How can a binder cover a greasy patch while satisfying the polar groups around it? On this Streptomyces anti-sigma factor antagonist, the site mixes leucine, isoleucine and phenylalanine side chains with charged residues and exposed backbone, which are costly to bury without a partner.

Target sequence: MSEREPNLDVDVEIRDARTAVLSVAGELDMDTAGRLADHLAEQLGEGRHHLVLDLSALGFMDSSGLNVLIRSVHRAREAGGDLYLAAPNPAVRRILEITGVTTTLPPHDHLAQALAAAGGGR

Starting minibinder, 91 residues: PSEAVKKFLKRLKEELEELLEGLPEYRVFVFIRDYDDRVIRVKIYNEDTDKAAEVAEINVEDITEENLDEIIEEAVEEVEDFLEEEEEEAQ

Predicted starting complex, target first:
């Protein structure tokens, strides 16, 4: 084996000078959360402070993933933007609810709604 | 967060998940909900009953490289105590 088999794919679509969409597929856990964190940090460092995270293909999230989301929304808001979650499946949505994160970071049911919020968040 | 806090979060999560391997209805979350809060929270979620409980709170400032093992053991014991109480109430 030449490398560890990753169980997370992140696709980044730059929408404009301020906004990127990151589509996440697979599982967000201790082995993979750092990859998502790196992508989010890169977009923030490039000046895109409105970050839409499409969770529709995310099948699993644990504490490591949760902590990346919490840290990332904090960093985005400090930069004058925000983090917008879109389309989590019921299990991921439930995790956000039971941990109380939905108070700070309420998810949007559909990607289109998150994109509208990112475009209007000036 | 300091390197000691990062080690704490990772190790505690790993140990608690190992503790829960035989209890598939339970999930554990170890996180800082609000960075201004500076409190690490441990929540246990029962997927069968859809109920969650906060079992432990650890102040970030109490964590050092020197006491890391001890604070982790204390947090694991709180989860173990919670699970014992859950088992007793189910009977």

All structures and binding changes here are computed predictions, not experimental observations. Each mutant is made from the baseline, the best design so far, and compared with it. Residues belong to the binder unless identified as the target's.

## R33L

How does R33L affect binding to the target?

Result: Favourably; predicted binding improves, and the swap joins the baseline. In a binder loop, R33 rests against target G100. Leucine keeps that contact and adds target V101, suggesting that this spot suits a compact hydrophobic side chain better than a long, charged one.

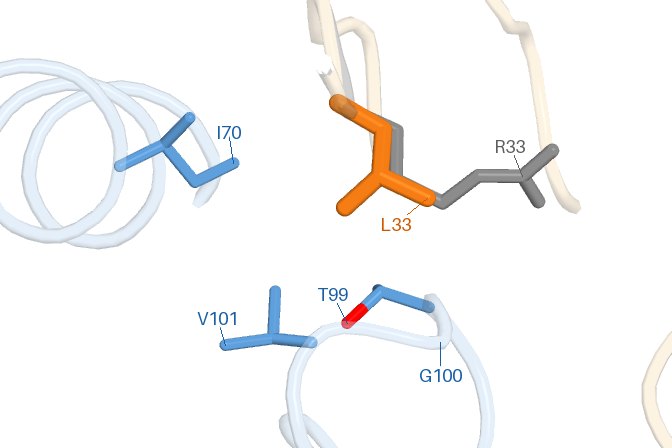
R33L beside target I70, T99, G100 and V101, with the old side chain gray, the new one orange and target residues blue. In every panel, a dashed line is a polar contact in that particular model; the discussion ignores those that don't recur across predictions.

## E17K

Would dropping E17K mean missing a better binder?

Result: No, drop it; predicted binding declines. E17, in the first helix, sits near the like-charged target D62, so reversing its charge might seem helpful. But lysine finds no lasting partner, and K13 loses its packing against target S63.

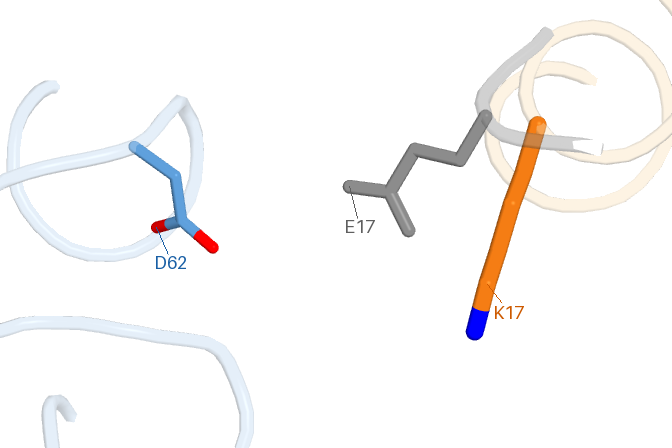
E17K with target D62.

## F29W

Does the F29W mutant bind less well than the baseline?

Result: Yes, far less well in the prediction. F29, on the first strand, lies against target D62, I95, I98 and T99. Tryptophan keeps all but D62, yet R27 loses its hold on target F60 and M61, and K43 its hydrogen bond to target I98. The larger ring probably pushes neighbouring contacts out of place.

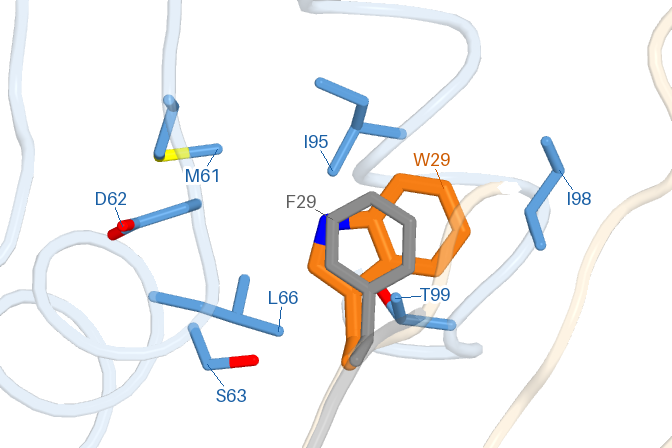
F29W among target D62, L66, I95, I98 and T99.

## K13F and R27L

What is the effect of K13F together with R27L?

Result: Very unfavourable; modelled binding suffers greatly. In the baseline, helix residue K13 forms a salt bridge with target D62, while strand residue R27 lies against target F60 and hydrogen-bonds to the backbone of target M61. Neither hydrophobic replacement can supply those polar links, a plausible cause, though the mutant cannot be reliably placed on the target.

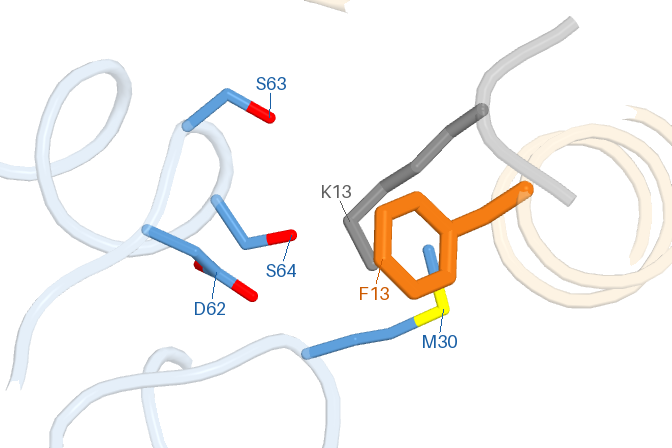
K13F near target M30, D62, S63 and S64.

## K43I

If K43I is left out, is a better binder lost?

Result: No; binding is expected to weaken. K43, on the second strand, hydrogen-bonds to the backbone of target I98. Isoleucine cannot donate that bond and leans on target T99 instead, apparently a poor exchange.

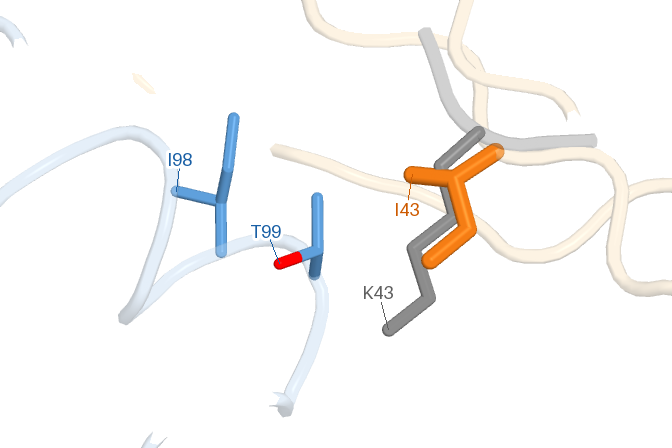
K43I beside target I98 and T99.

## K10L

Is the K10L mutant a weaker binder than the baseline?

Result: No, it is predicted to bind about as well, and the baseline keeps K10. This helix lysine only grazes target M30, whereas leucine settles against it. The hydrophobic match is reasonable but seems to add little.

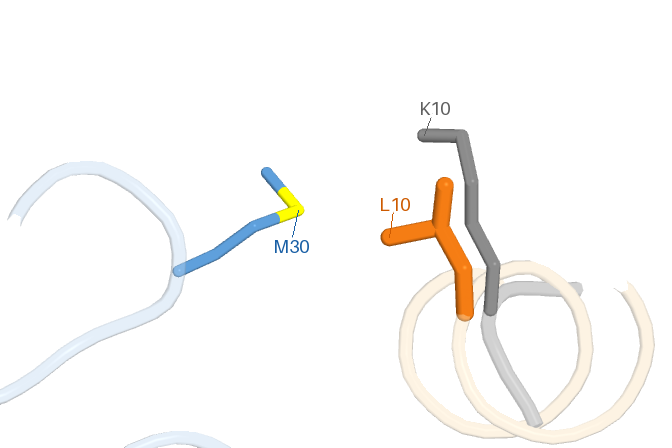
K10L with target M30.

## R27L and A52M

What do R27L and A52M together do to binding?

Result: They are strongly unfavourable; predicted binding falls steeply, with no dependable bound structure. Leucine cannot reproduce the hydrogen bond from R27 to target M61. On the third strand, the small A52 already touches target I98, so methionine may crowd it. Either swap could be responsible.

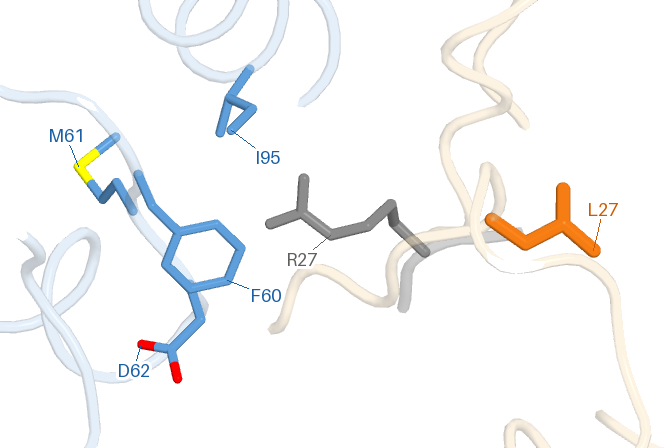
R27L laid onto the earlier design's pose, near target F60, M61, D62 and I95.

## L9M and F31Y

Would passing over L9M with F31Y mean missing a better binder?

Result: Yes, keep it; computed binding improves, and both swaps enter the baseline. On the first strand, tyrosine preserves the ring's packing against target L66 and T99 and adds a hydrogen bond to that threonine's backbone. In the helix, M9 brushes target N67, where L9 has no stable contact. The new bond is an appealing explanation, but neither swap is tested alone.

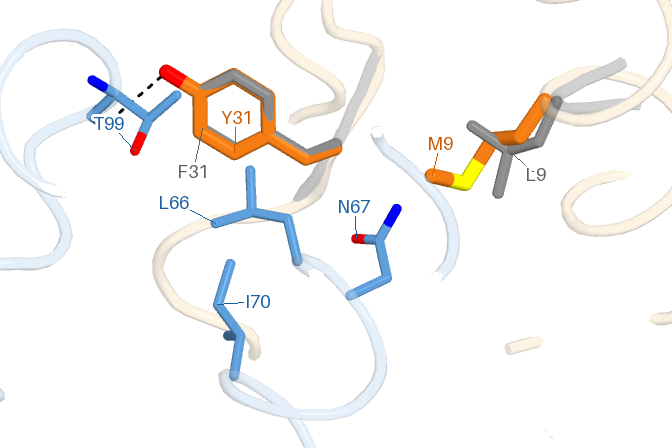
F31Y and L9M with target L66, N67, I70 and T99.

## Y45H

Does Y45H leave the binder holding the target less well?

Result: Yes, less well, by prediction. Both tyrosine and histidine at this second-strand position rest on target I98, so the contacts do not explain the decline. Perhaps the smaller, more polar ring covers the isoleucine less effectively.

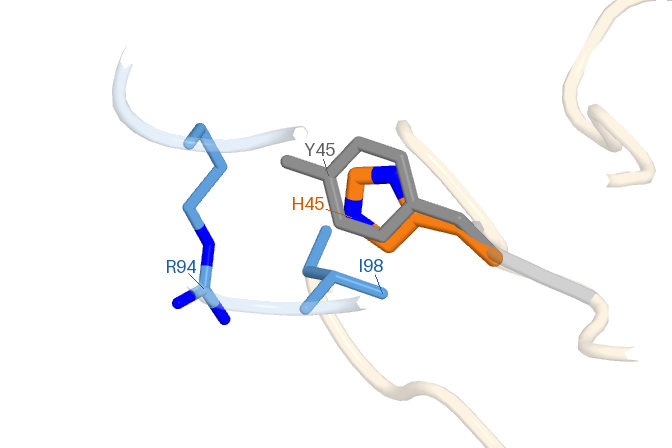
Y45H beside target R94 and I98.

## V30I

How does binding respond to V30I?

Result: Neutrally; predicted binding hardly changes, and V30 stays. This first-strand position hydrogen-bonds to target S63 and N67 through its backbone, which works with either side chain. Elsewhere, Y31 gains contact with target I70, while K10 and K13 lose packing against the target.

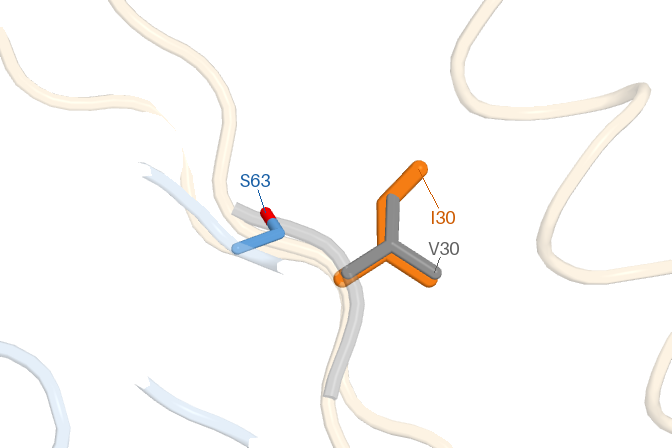
V30I with target S63.

## F29H and L33Q

Would discarding F29H with L33Q sacrifice a better binder?

Result: No, discard it; predicted binding is far weaker, and its position on the target is uncertain. F29 covers target I95 and I98, and L33 meets target G100 and V101. Both swaps bring polar groups to largely nonpolar contacts, probably a poor match, though their effects cannot be separated.

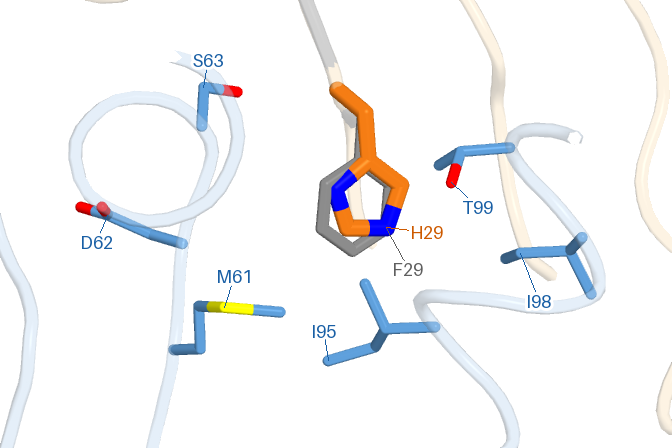
F29H overlaid on the earlier design's pose, among target D62, I95, I98 and T99.

## Y31Q and Y45E

Does the mutant carrying Y31Q and Y45E bind less well than the baseline?

Result: Yes, much less well in the model, which finds no trustworthy arrangement. The swaps remove the rings covering target L66, T99 and I98. Flexible polar side chains probably replace that cover badly, and glutamate would bring a charge beside the target's isoleucine.

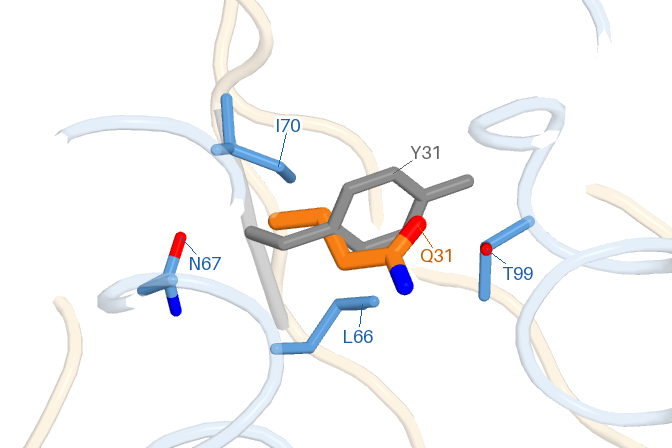
Y31Q placed on the earlier design's pose, near target L66, N67, I70 and T99.

## F29S and D50L

What effect does combining F29S and D50L have?

Result: A very unfavourable one; computed binding drops sharply, leaving the bound geometry unclear. Serine is too small to replace F29 against target I95, I98 and T99. On the third strand, leucine cannot keep the salt bridge between D50 and target R94. Both losses may contribute.

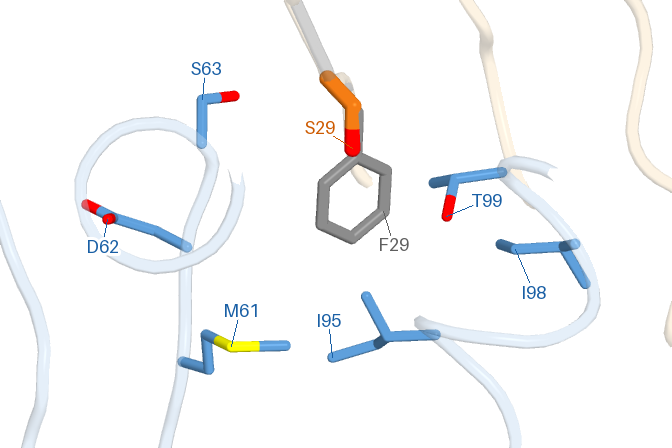
F29S set onto the earlier design's pose, among target D62, I95, I98 and T99.

## P1D and E14W

Is a better binder missed if P1D with E14W is set aside?

Result: No, expected binding is about the same, and neither swap is kept. P1, at the chain's start, skims target R71, and helix residue E14 skims target M30. Neither replacement makes a lasting contact, suggesting that both positions are peripheral. Meanwhile, Y31 gains target I70 and K10 loses target M30.

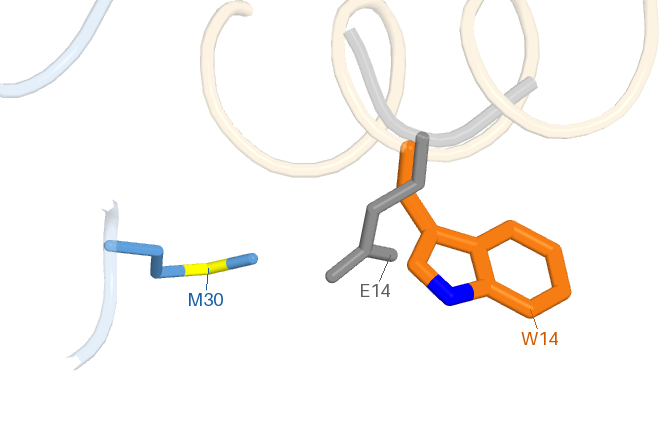
E14W with target M30.

## R27H and K43E

Is binding weaker with R27H and K43E than in the baseline?

Result: Yes, far weaker as modelled, and no convincing complex emerges. R27 and K43 hydrogen-bond to the target backbone at M61 and I98, respectively. Histidine may be too short for the first bond, while glutamate cannot donate the second and may repel the carbonyl oxygen.

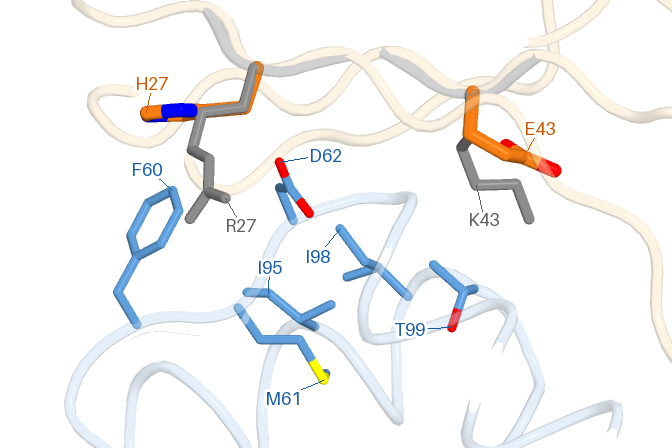
R27H and K43E laid onto the earlier design's pose, with target F60, M61, I98 and T99.

## K13R and R27Q

How do K13R and R27Q together affect binding?

Result: Favourably; binding is predicted to improve, and this mutant becomes the baseline. Glutamine keeps arginine's contact with target F60 and its bond to the target M61 backbone, so neither requires a positive charge. R13 gives up the salt bridge to target D62 and only brushes target M30, S63 and S64.

Nearby, F29 gains target S63 and L66 but leaves target I98, and Y31 gains target I70. K10 loses target M30, and I32 its backbone bond to target N67. The shifted aromatic packing may outweigh these losses, but neither swap can take sole credit.

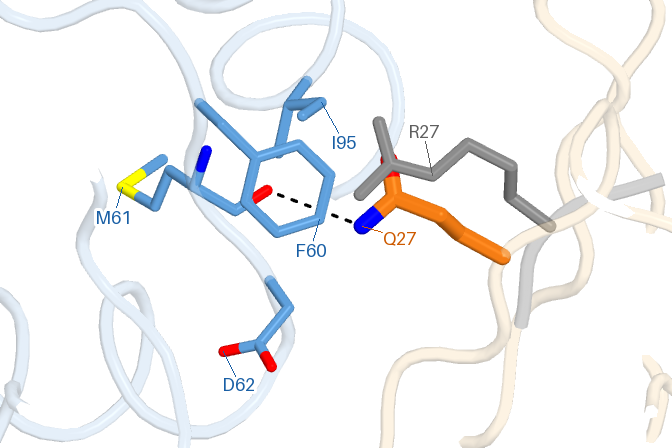
R27Q near target F60, M61, D62 and I95.

## I32A and K43M

Would leaving out I32A with K43M mean missing a better binder?

Result: No, leave it out; predicted binding declines severely. Loop residue I32 lightly touches target N67 and I70, and alanine restores the backbone bond to that asparagine. Methionine, however, only grazes target I98, without lysine's hydrogen bond. Q27, L33 and D50 also lose packing against target F60, G100 and R94, respectively. The earlier K43I result points toward the lost lysine, though I32A may contribute.

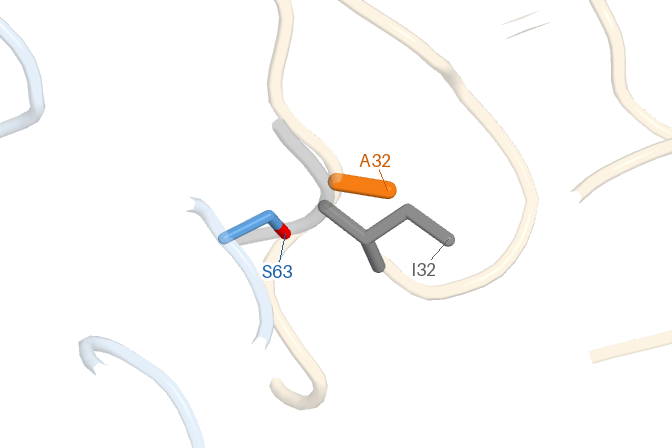
I32A near target S63, with the old binder laid onto the new pose.

## What does this target want from a binder?

The best design overall carries L9M, K13R, R27Q, F31Y and R33L. It is predicted to bind far better than the starting design, with a confidently modelled interface.

Final sequence: PSEAVKKFMKRLREELEELLEGLPEYQVFVYILDYDDRVIRVKIYNEDTDKAAEVAEINVEDITEENLDEIIEEAVEEVEDFLEEEEEEAQ

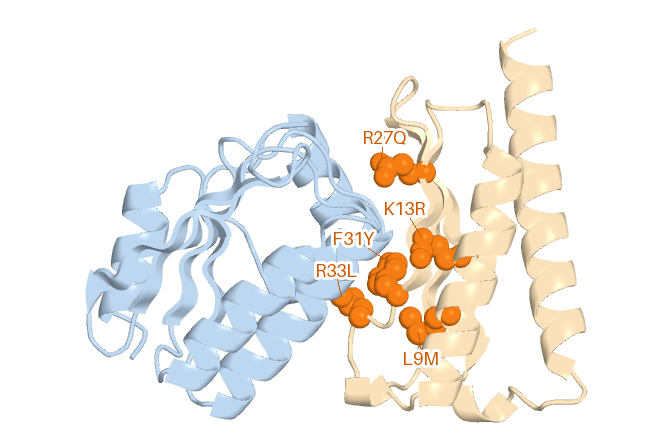
The whole final complex, with the target pale blue, the binder pale orange and side chains that differ from the start as orange spheres.

The predictions favour an aromatic centre on the binder's first strand. Phenylalanine at 29 fits against target L66, I95 and T99, where tryptophan appears too large. Tyrosine at 31, introduced alongside M9, combines packing with a bond to the target backbone. Between them, position 30 works through its own backbone and accepts valine or isoleucine. Leucine at 33 extends the hydrophobic cover to target V101, and tyrosine at 45 is preferred to histidine over target I98. Y35 covers target I70 and H74, though no alternative is tested.

Around this centre, the predictions favour side chains that donate hydrogen bonds to exposed target backbone: glutamine or arginine at 27, and lysine at 43. D50, paired with target R94, and the small A52 also seem worth keeping, although each is changed only alongside another swap.

They argue against replacing those donors with hydrophobic side chains, or the interface rings with smaller polar groups. Extra hydrophobic surface near target M30 brings no clear predicted gain, and reversing the charge at 17 weakens predicted binding despite the nearby target D62.